Side-chain recognition in a minibinder for Migration and invasion enhancer 1

Migration and invasion enhancer 1 is a small protein with a thioredoxin-like fold, associated with the migration of cancer cells. Its designed partner here is a helical minibinder of 94 residues.

Target sequence: MSGEPGPTSEAPPPGEIEPGSGVRIVVEYCEPCGFEATYLELASAVKEQYPGIEIESRLGGTGAFEIEINGQLVFSKLENGGFPYEKDLIEAIRRASNGEPLEKITNSRPPCVIL

Starting binder sequence: SAELARRIARETRDTLRRLREAVREGASVEELRMLISMLIMNIADLIRLGRKEEARRYFNELKEIVKDVKDEELRRKAEAHLSKFERAFLGASN

Predicted complex (target, then binder):
Amino acid sequence: MSGEPGPTSEAPPPGEIEPGSGVRIVVEYCEPCGFEATYLELASAVKEQYPGIEIESRLGGTGAFEIEINGQLVFSKLENGGFPYEKDLIEAIRRASNGEPLEKITNSRPPCVIL
Amino acid sequence: SAELARRIARETRDTLRRLREAVREGASVEELRMLISMLIMNIADLIRLGRKEEARRYFNELKEIVKDVKDEELRRKAEAHLSKFERAFLGASN
């Protein structure tokens, strides 16, 4: 009688069941500044890497482009002087989904899609 | 912070000078688009940091430089965007 002892004896690896599971991203941006296109490109890249991920936007104050993951601020355009690289946000999401500490994104790029 | 606002103001002035030179020298559309976009970003930050009247002066300079952009598509897009920005943050342009 070597039947199964209830649930699998080997718990799945932490954070491996669904990429991006349990991660919520909010991007707050200044729409009259022309930042919507930057948001849409960023969100498209995130959704391609993490299908079904919970990512949303809300209108922000003057000059805002701010990203929170699970309510924690990880990127601020004002502080960094530019916009986030997609790869850095994708890595931050990977860390969050694995329960790793969130670190601020400190690299930034110049605006490329405002006009 | 006051130090951040001073840095952004200095960067804005430098970028305005660079844009003026780039327009005069016939720089590429891509370089002009980048410089105008950097100015929009920095002017918005100055407004956010409480330097609205200074930002208004830089914004007016930007509007004048954009009139001299030779590429018609870039000029029209930039002027339309600056009008929207002005209405939102700097008062009506009637």

The site on the target is made of loops, helical segments and a little strand. It takes in the stretch from C30 to F35, the loop from T62 to A64 with nearby E66, a patch formed by K77, L78 and F83, and the largely nonpolar tail from P110 to the terminal L115. The binder faces it mainly with its second and fourth helices. All structures and shifts in binding described here come from computation, not experiment. Each variant is made from the current lead, the best design up to that point, and is compared with it.

The first change is H81F, in the binder's fourth helix. The histidine lies against target C33 and L115 and forms a hydrogen bond with the C33 backbone. The variant underperforms in silico. Phenylalanine keeps both neighbors and adds target G34, but cannot form the hydrogen bond. Its larger, rigid ring may fit too awkwardly to repay that loss.

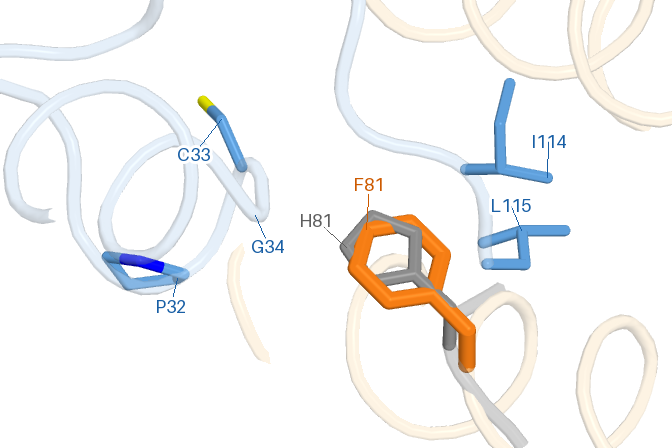
Binder change H81F beside target C33, G34 and L115, with the old side chain in gray, the new one in orange and target residues in blue. In every panel, a dashed line is a polar contact in that particular model; some don't hold up in repeat predictions, and the text doesn't count them.

D45Q alters the second helix, where the aspartate forms a salt bridge with target K77 and rests against target L78. This variant is far less likely to bind, by the model. No reliable bound arrangement emerges, so its contacts cannot be read. Glutamine is both neutral and longer, and the lost charge pairing is a likely cause.

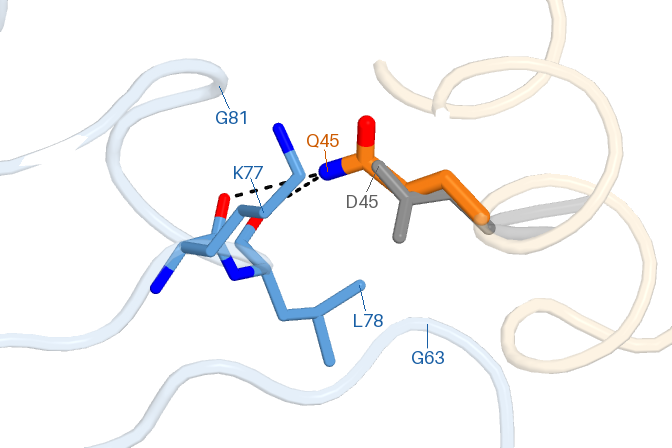
Binder change D45Q with target G63, K77, L78 and G81.

Next door, A44S adds a hydroxyl to an alanine that only grazes target C33, T62 and G63. The change is expected to hurt. Serine brushes the same residues, along with target F35 and K77, without gaining a firm contact. The space is probably tight, and a polar group enclosed there would shed water without finding a partner.

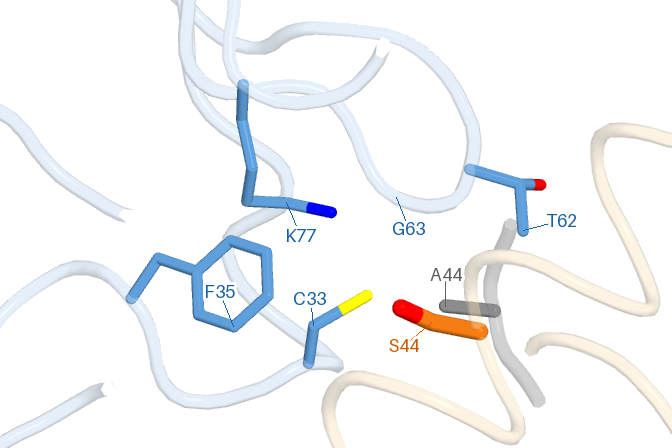
Binder change A44S among target C33, F35, T62, G63 and K77.

K77Y replaces the binder's own K77, a fourth-helix lysine in faint contact with target L115. The result is expected to be a weaker binder. Tyrosine finds no lasting contact, while binder S37 and M38 lose target P111 and binder D45 loses target L78. These losses on another helix suggest that the ring shifts how the whole binder sits.

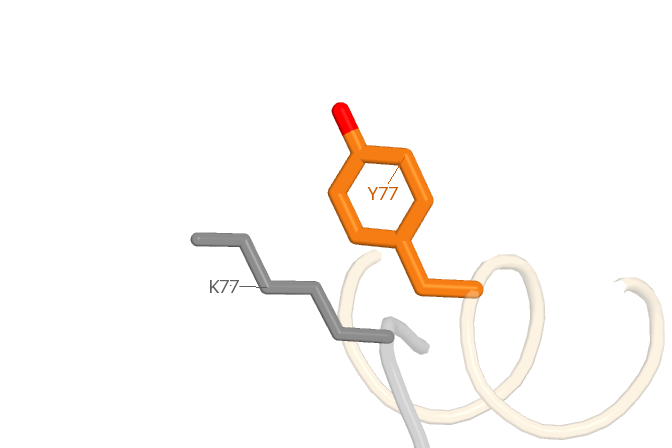
Binder change K77Y, with no target residue near enough to be drawn.

D45N puts an amide in place of the aspartate that pairs with target K77 and touches target L78. It underperforms by a wide margin in silico, and no dependable complex is obtained. Asparagine is nearly the size of aspartate, so extra length cannot explain both results at this position. The negative charge appears to be what matters.

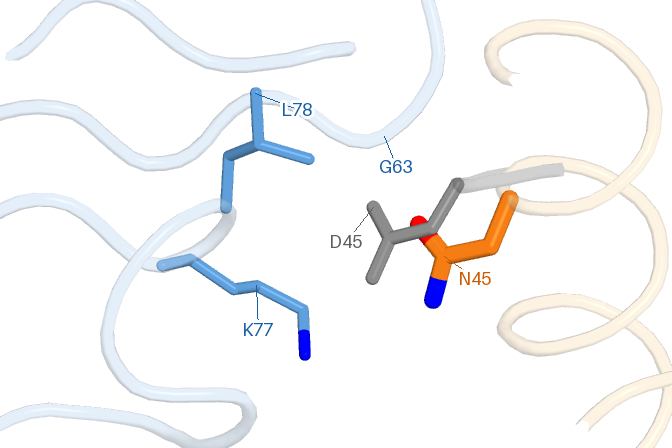
Binder change D45N with target G63, K77 and L78.

H81L exchanges the histidine that touches target C33 and L115, and bonds to the C33 backbone, for an aliphatic residue. This variant outperforms the starting design in silico and becomes the current lead. Leucine meets target C33, G34 and L115, and binder K84 gains a contact with target P32. The histidine's hydrogen bond is evidently dispensable. Since phenylalanine reaches the same residues with the opposite outcome, shape probably decides the matter, with the smaller, more flexible leucine settling where a phenyl ring fits poorly.

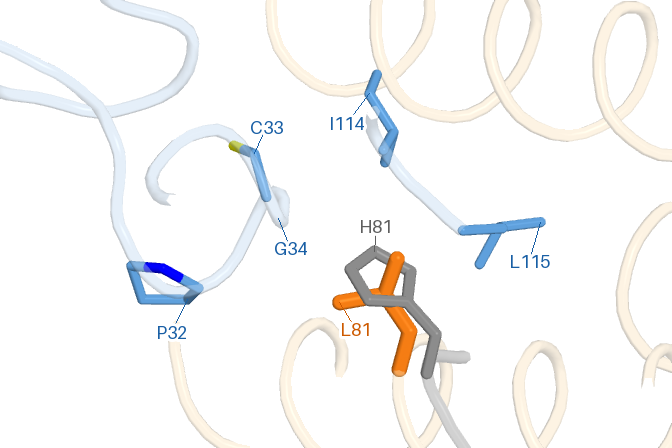
Binder change H81L beside target P32, C33, G34, I114 and L115.

With L81 in place, A44H introduces a ring where the binder's alanine lightly touches target C33, T62 and G63. The variant is expected to be a much weaker binder, and the model cannot place it on the target with confidence. Taken with the serine result, this suggests that the second helix passes too close to the target here to admit much more than a methyl group.

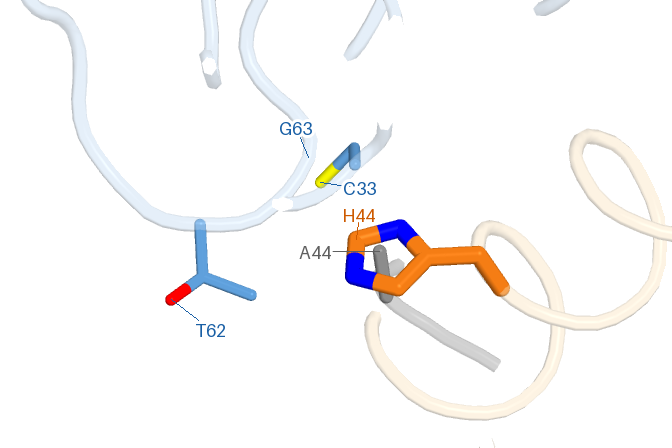
Binder change A44H with target C33, T62 and G63.

E73K reverses the charge of a fourth-helix glutamate that has no stable contact with the target. Predicted binding is about the same, and the change is not kept. Lysine finds no partner either, which fits a position facing solvent in this design.

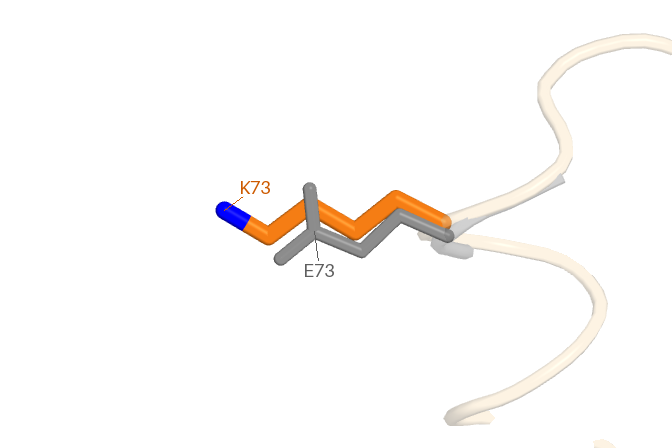
Binder change E73K, with no target residue within drawing range.

L49I moves the branch point of a second-helix leucine, which touches target L78 in the starting design but has no consistent contact in the current lead. The variant performs on a par in silico, so leucine stays. Isoleucine does reach L78, but this contact seems to add little.

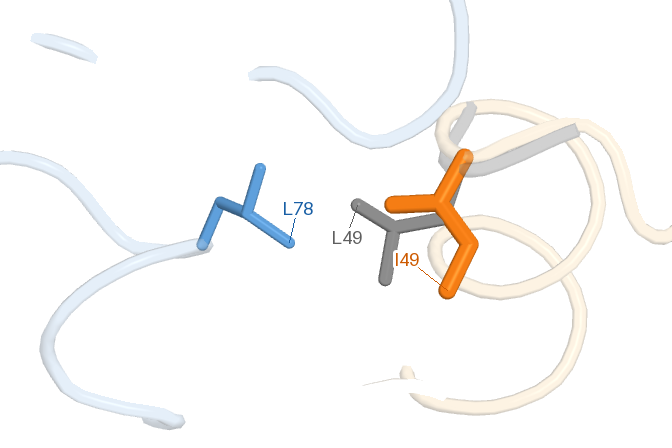
Binder change L49I next to target L78.

In the fourth helix, A78W replaces an alanine that just reaches target L115. By the model, the variant is less likely to bind. For all its surface, tryptophan still only skims L115, while binder I36 loses that residue and binder L81 loses target C33. The indole probably disturbs neighboring contacts without supplying a good one of its own.

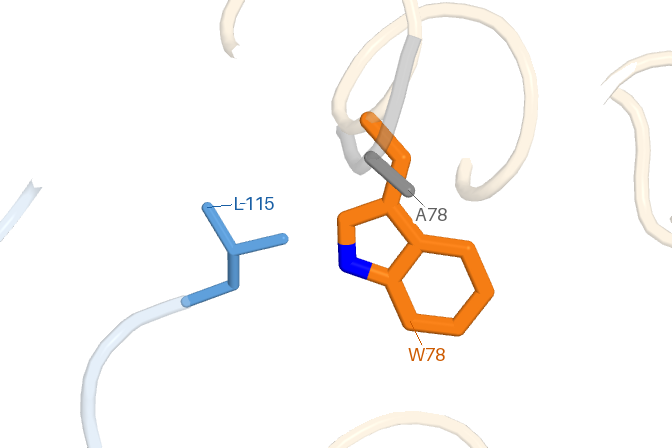
Binder change A78W next to target L115.

M41A shortens a second-helix methionine that lies against target K77, F83 and P111. The change is expected to help, and it joins H81L in the current lead. Alanine contacts target F35, its backbone accepts a hydrogen bond from target K77, and binder M38 now reaches target P110. A side chain with several contacts can still be an obstacle, and removing this one plausibly lets the helix seat more closely.

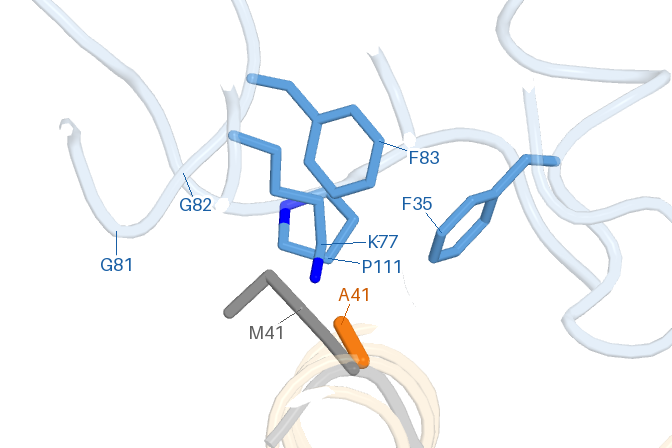
Binder change M41A among target F35, K77, F83 and P111.

E73K is now made in the lead carrying A41, where the binder's glutamate still has no regular partner on the target. The variant is about as likely to bind, by the model, and is set aside. Lysine stays out of contact. Binder M38 loses target P110 and binder R48 loses target T62, at no evident cost.

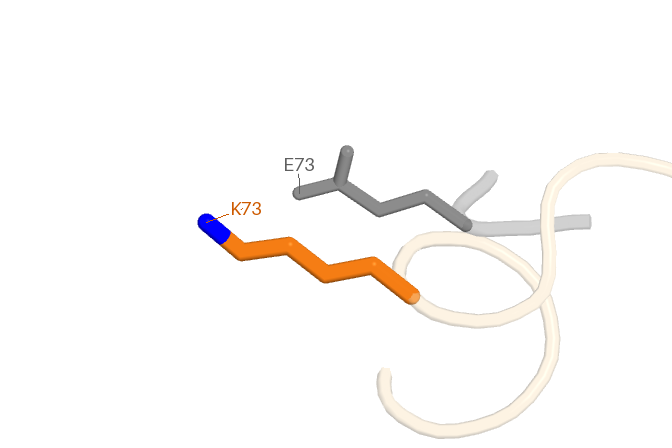
Binder change E73K, with no target residue close enough to appear.

In the first helix, L4K replaces a leucine that leans on target L78. The change is expected to be neutral and is not carried forward. Lysine forms hydrogen bonds with the backbone of target L78 and E79. Meanwhile binder A41 loses its bond to target K77, and binder M38 and D45 part from target P110 and L78, respectively. The gains and losses may simply cancel.

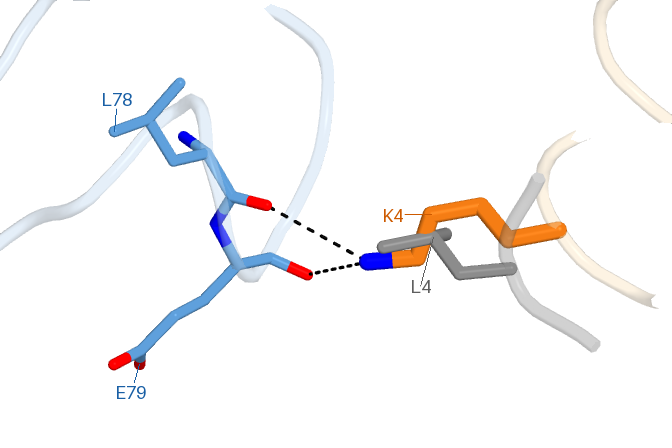
Binder change L4K with target L78 and E79.

M34L alters a second-helix methionine in glancing contact with target P111. The variant roughly matches the current lead in silico, and methionine remains. Leucine sits at the fringe of target P110 and P111, so one loose nonpolar contact appears to stand in for another.

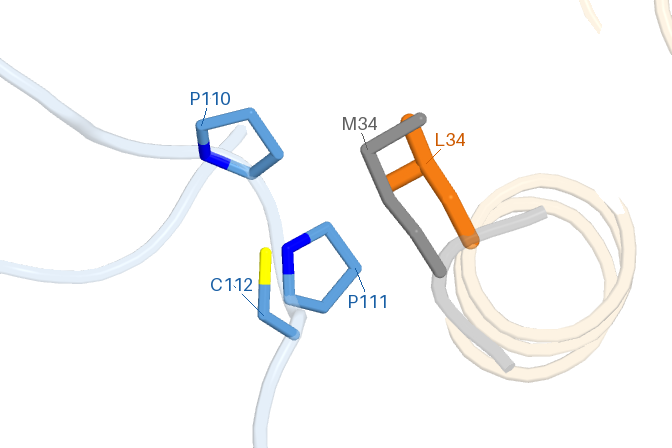
Binder change M34L near target P110, P111 and C112.

One turn along, M38E puts a charge where methionine rests on target P110 and P111. The variant is expected to be a comparable binder, leaving the lead unchanged. Glutamate only brushes P111, binder S37 loses that proline, and binder L4 and D45 lose target L78. The contacts do not explain why these losses are tolerated.

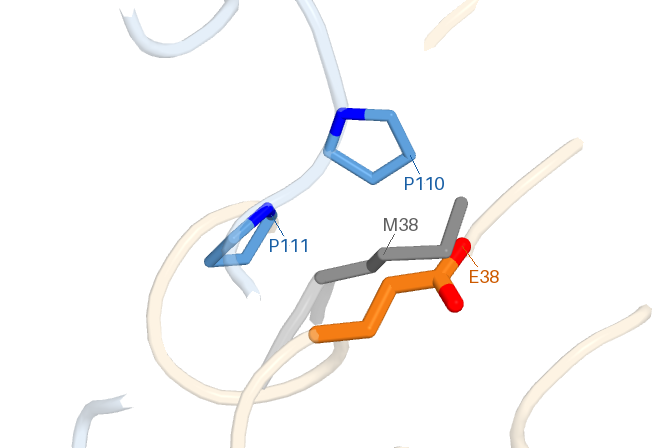
Binder change M38E near target P110 and P111.

R33D reverses a charge early in the second helix, where the arginine lies along target L115. The variant outperforms the current lead in silico and takes its place. Aspartate fits against target C112 and I114 and forms hydrogen bonds with the backbone of V113, I114 and L115. The target's tail also changes partners: L115 leaves binder I36 and L81 for binder V29, I114 leaves binder S37, and P110 and C112 meet binder M34. A short carboxylate is well suited to accepting bonds from exposed backbone NH groups, and it probably holds the flexible tail in a new position.

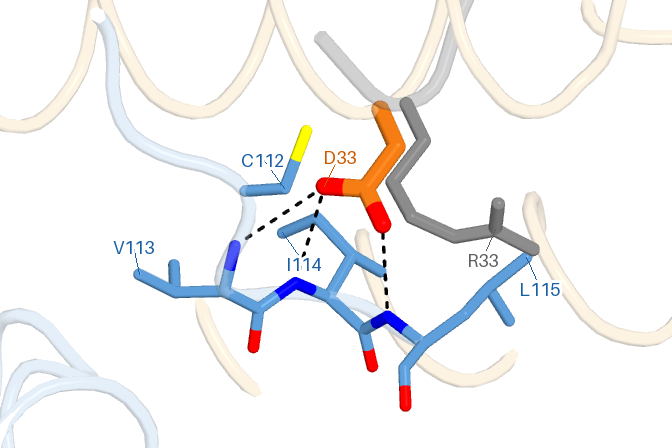
Binder change R33D with target C112, V113, I114 and L115.

The best design overall carries R33D, M41A and H81L. It is expected to be a far stronger binder than the starting design, and its interface is modelled with confidence.

Final binder sequence: SAELARRIARETRDTLRRLREAVREGASVEELDMLISMLIANIADLIRLGRKEEARRYFNELKEIVKDVKDEELRRKAEALLSKFERAFLGASN

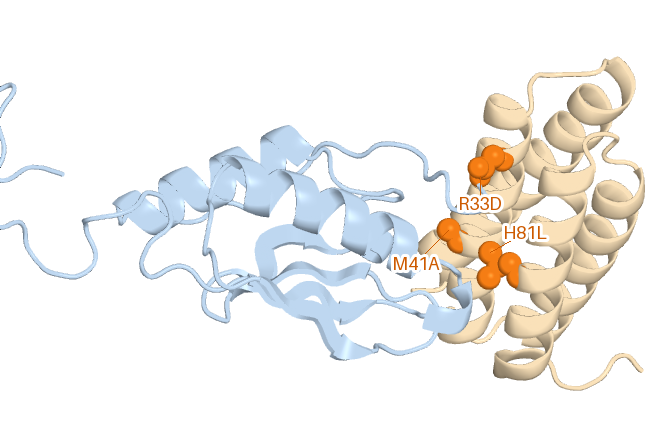
The whole final complex, with the target in pale blue, the binder in pale orange and the side chains that differ from the start as orange spheres.

The predictions favor a binder whose second helix lies close to the target and carries well-placed aspartates. Binder D45 pairs with target K77, and neither neutral amide substitutes for it, while binder D33 engages the backbone of the target's tail. Between them, alanine is favored at binder positions 41 and 44, apparently because it leaves room for a close approach. On the fourth helix, leucine is preferred to histidine or phenylalanine at position 81, facing target C33 and G34.

Other contacts surround these in the final model, though their individual worth is untested. Binder F85, A88 and F89 cover the target's C30 to C33 segment, binder K84 pairs with target E31, binder I47 and R48 meet the loop at target T62, and binder V29, I36 and L74 give the tail a nonpolar bed. The substitutions tried at binder positions 4, 34, 38, 49 and 73 make little predicted difference. The changes to avoid, by the model, are neutralizing binder D45, enlarging binder A44, and placing large aromatic side chains at binder positions 77, 78 or 81.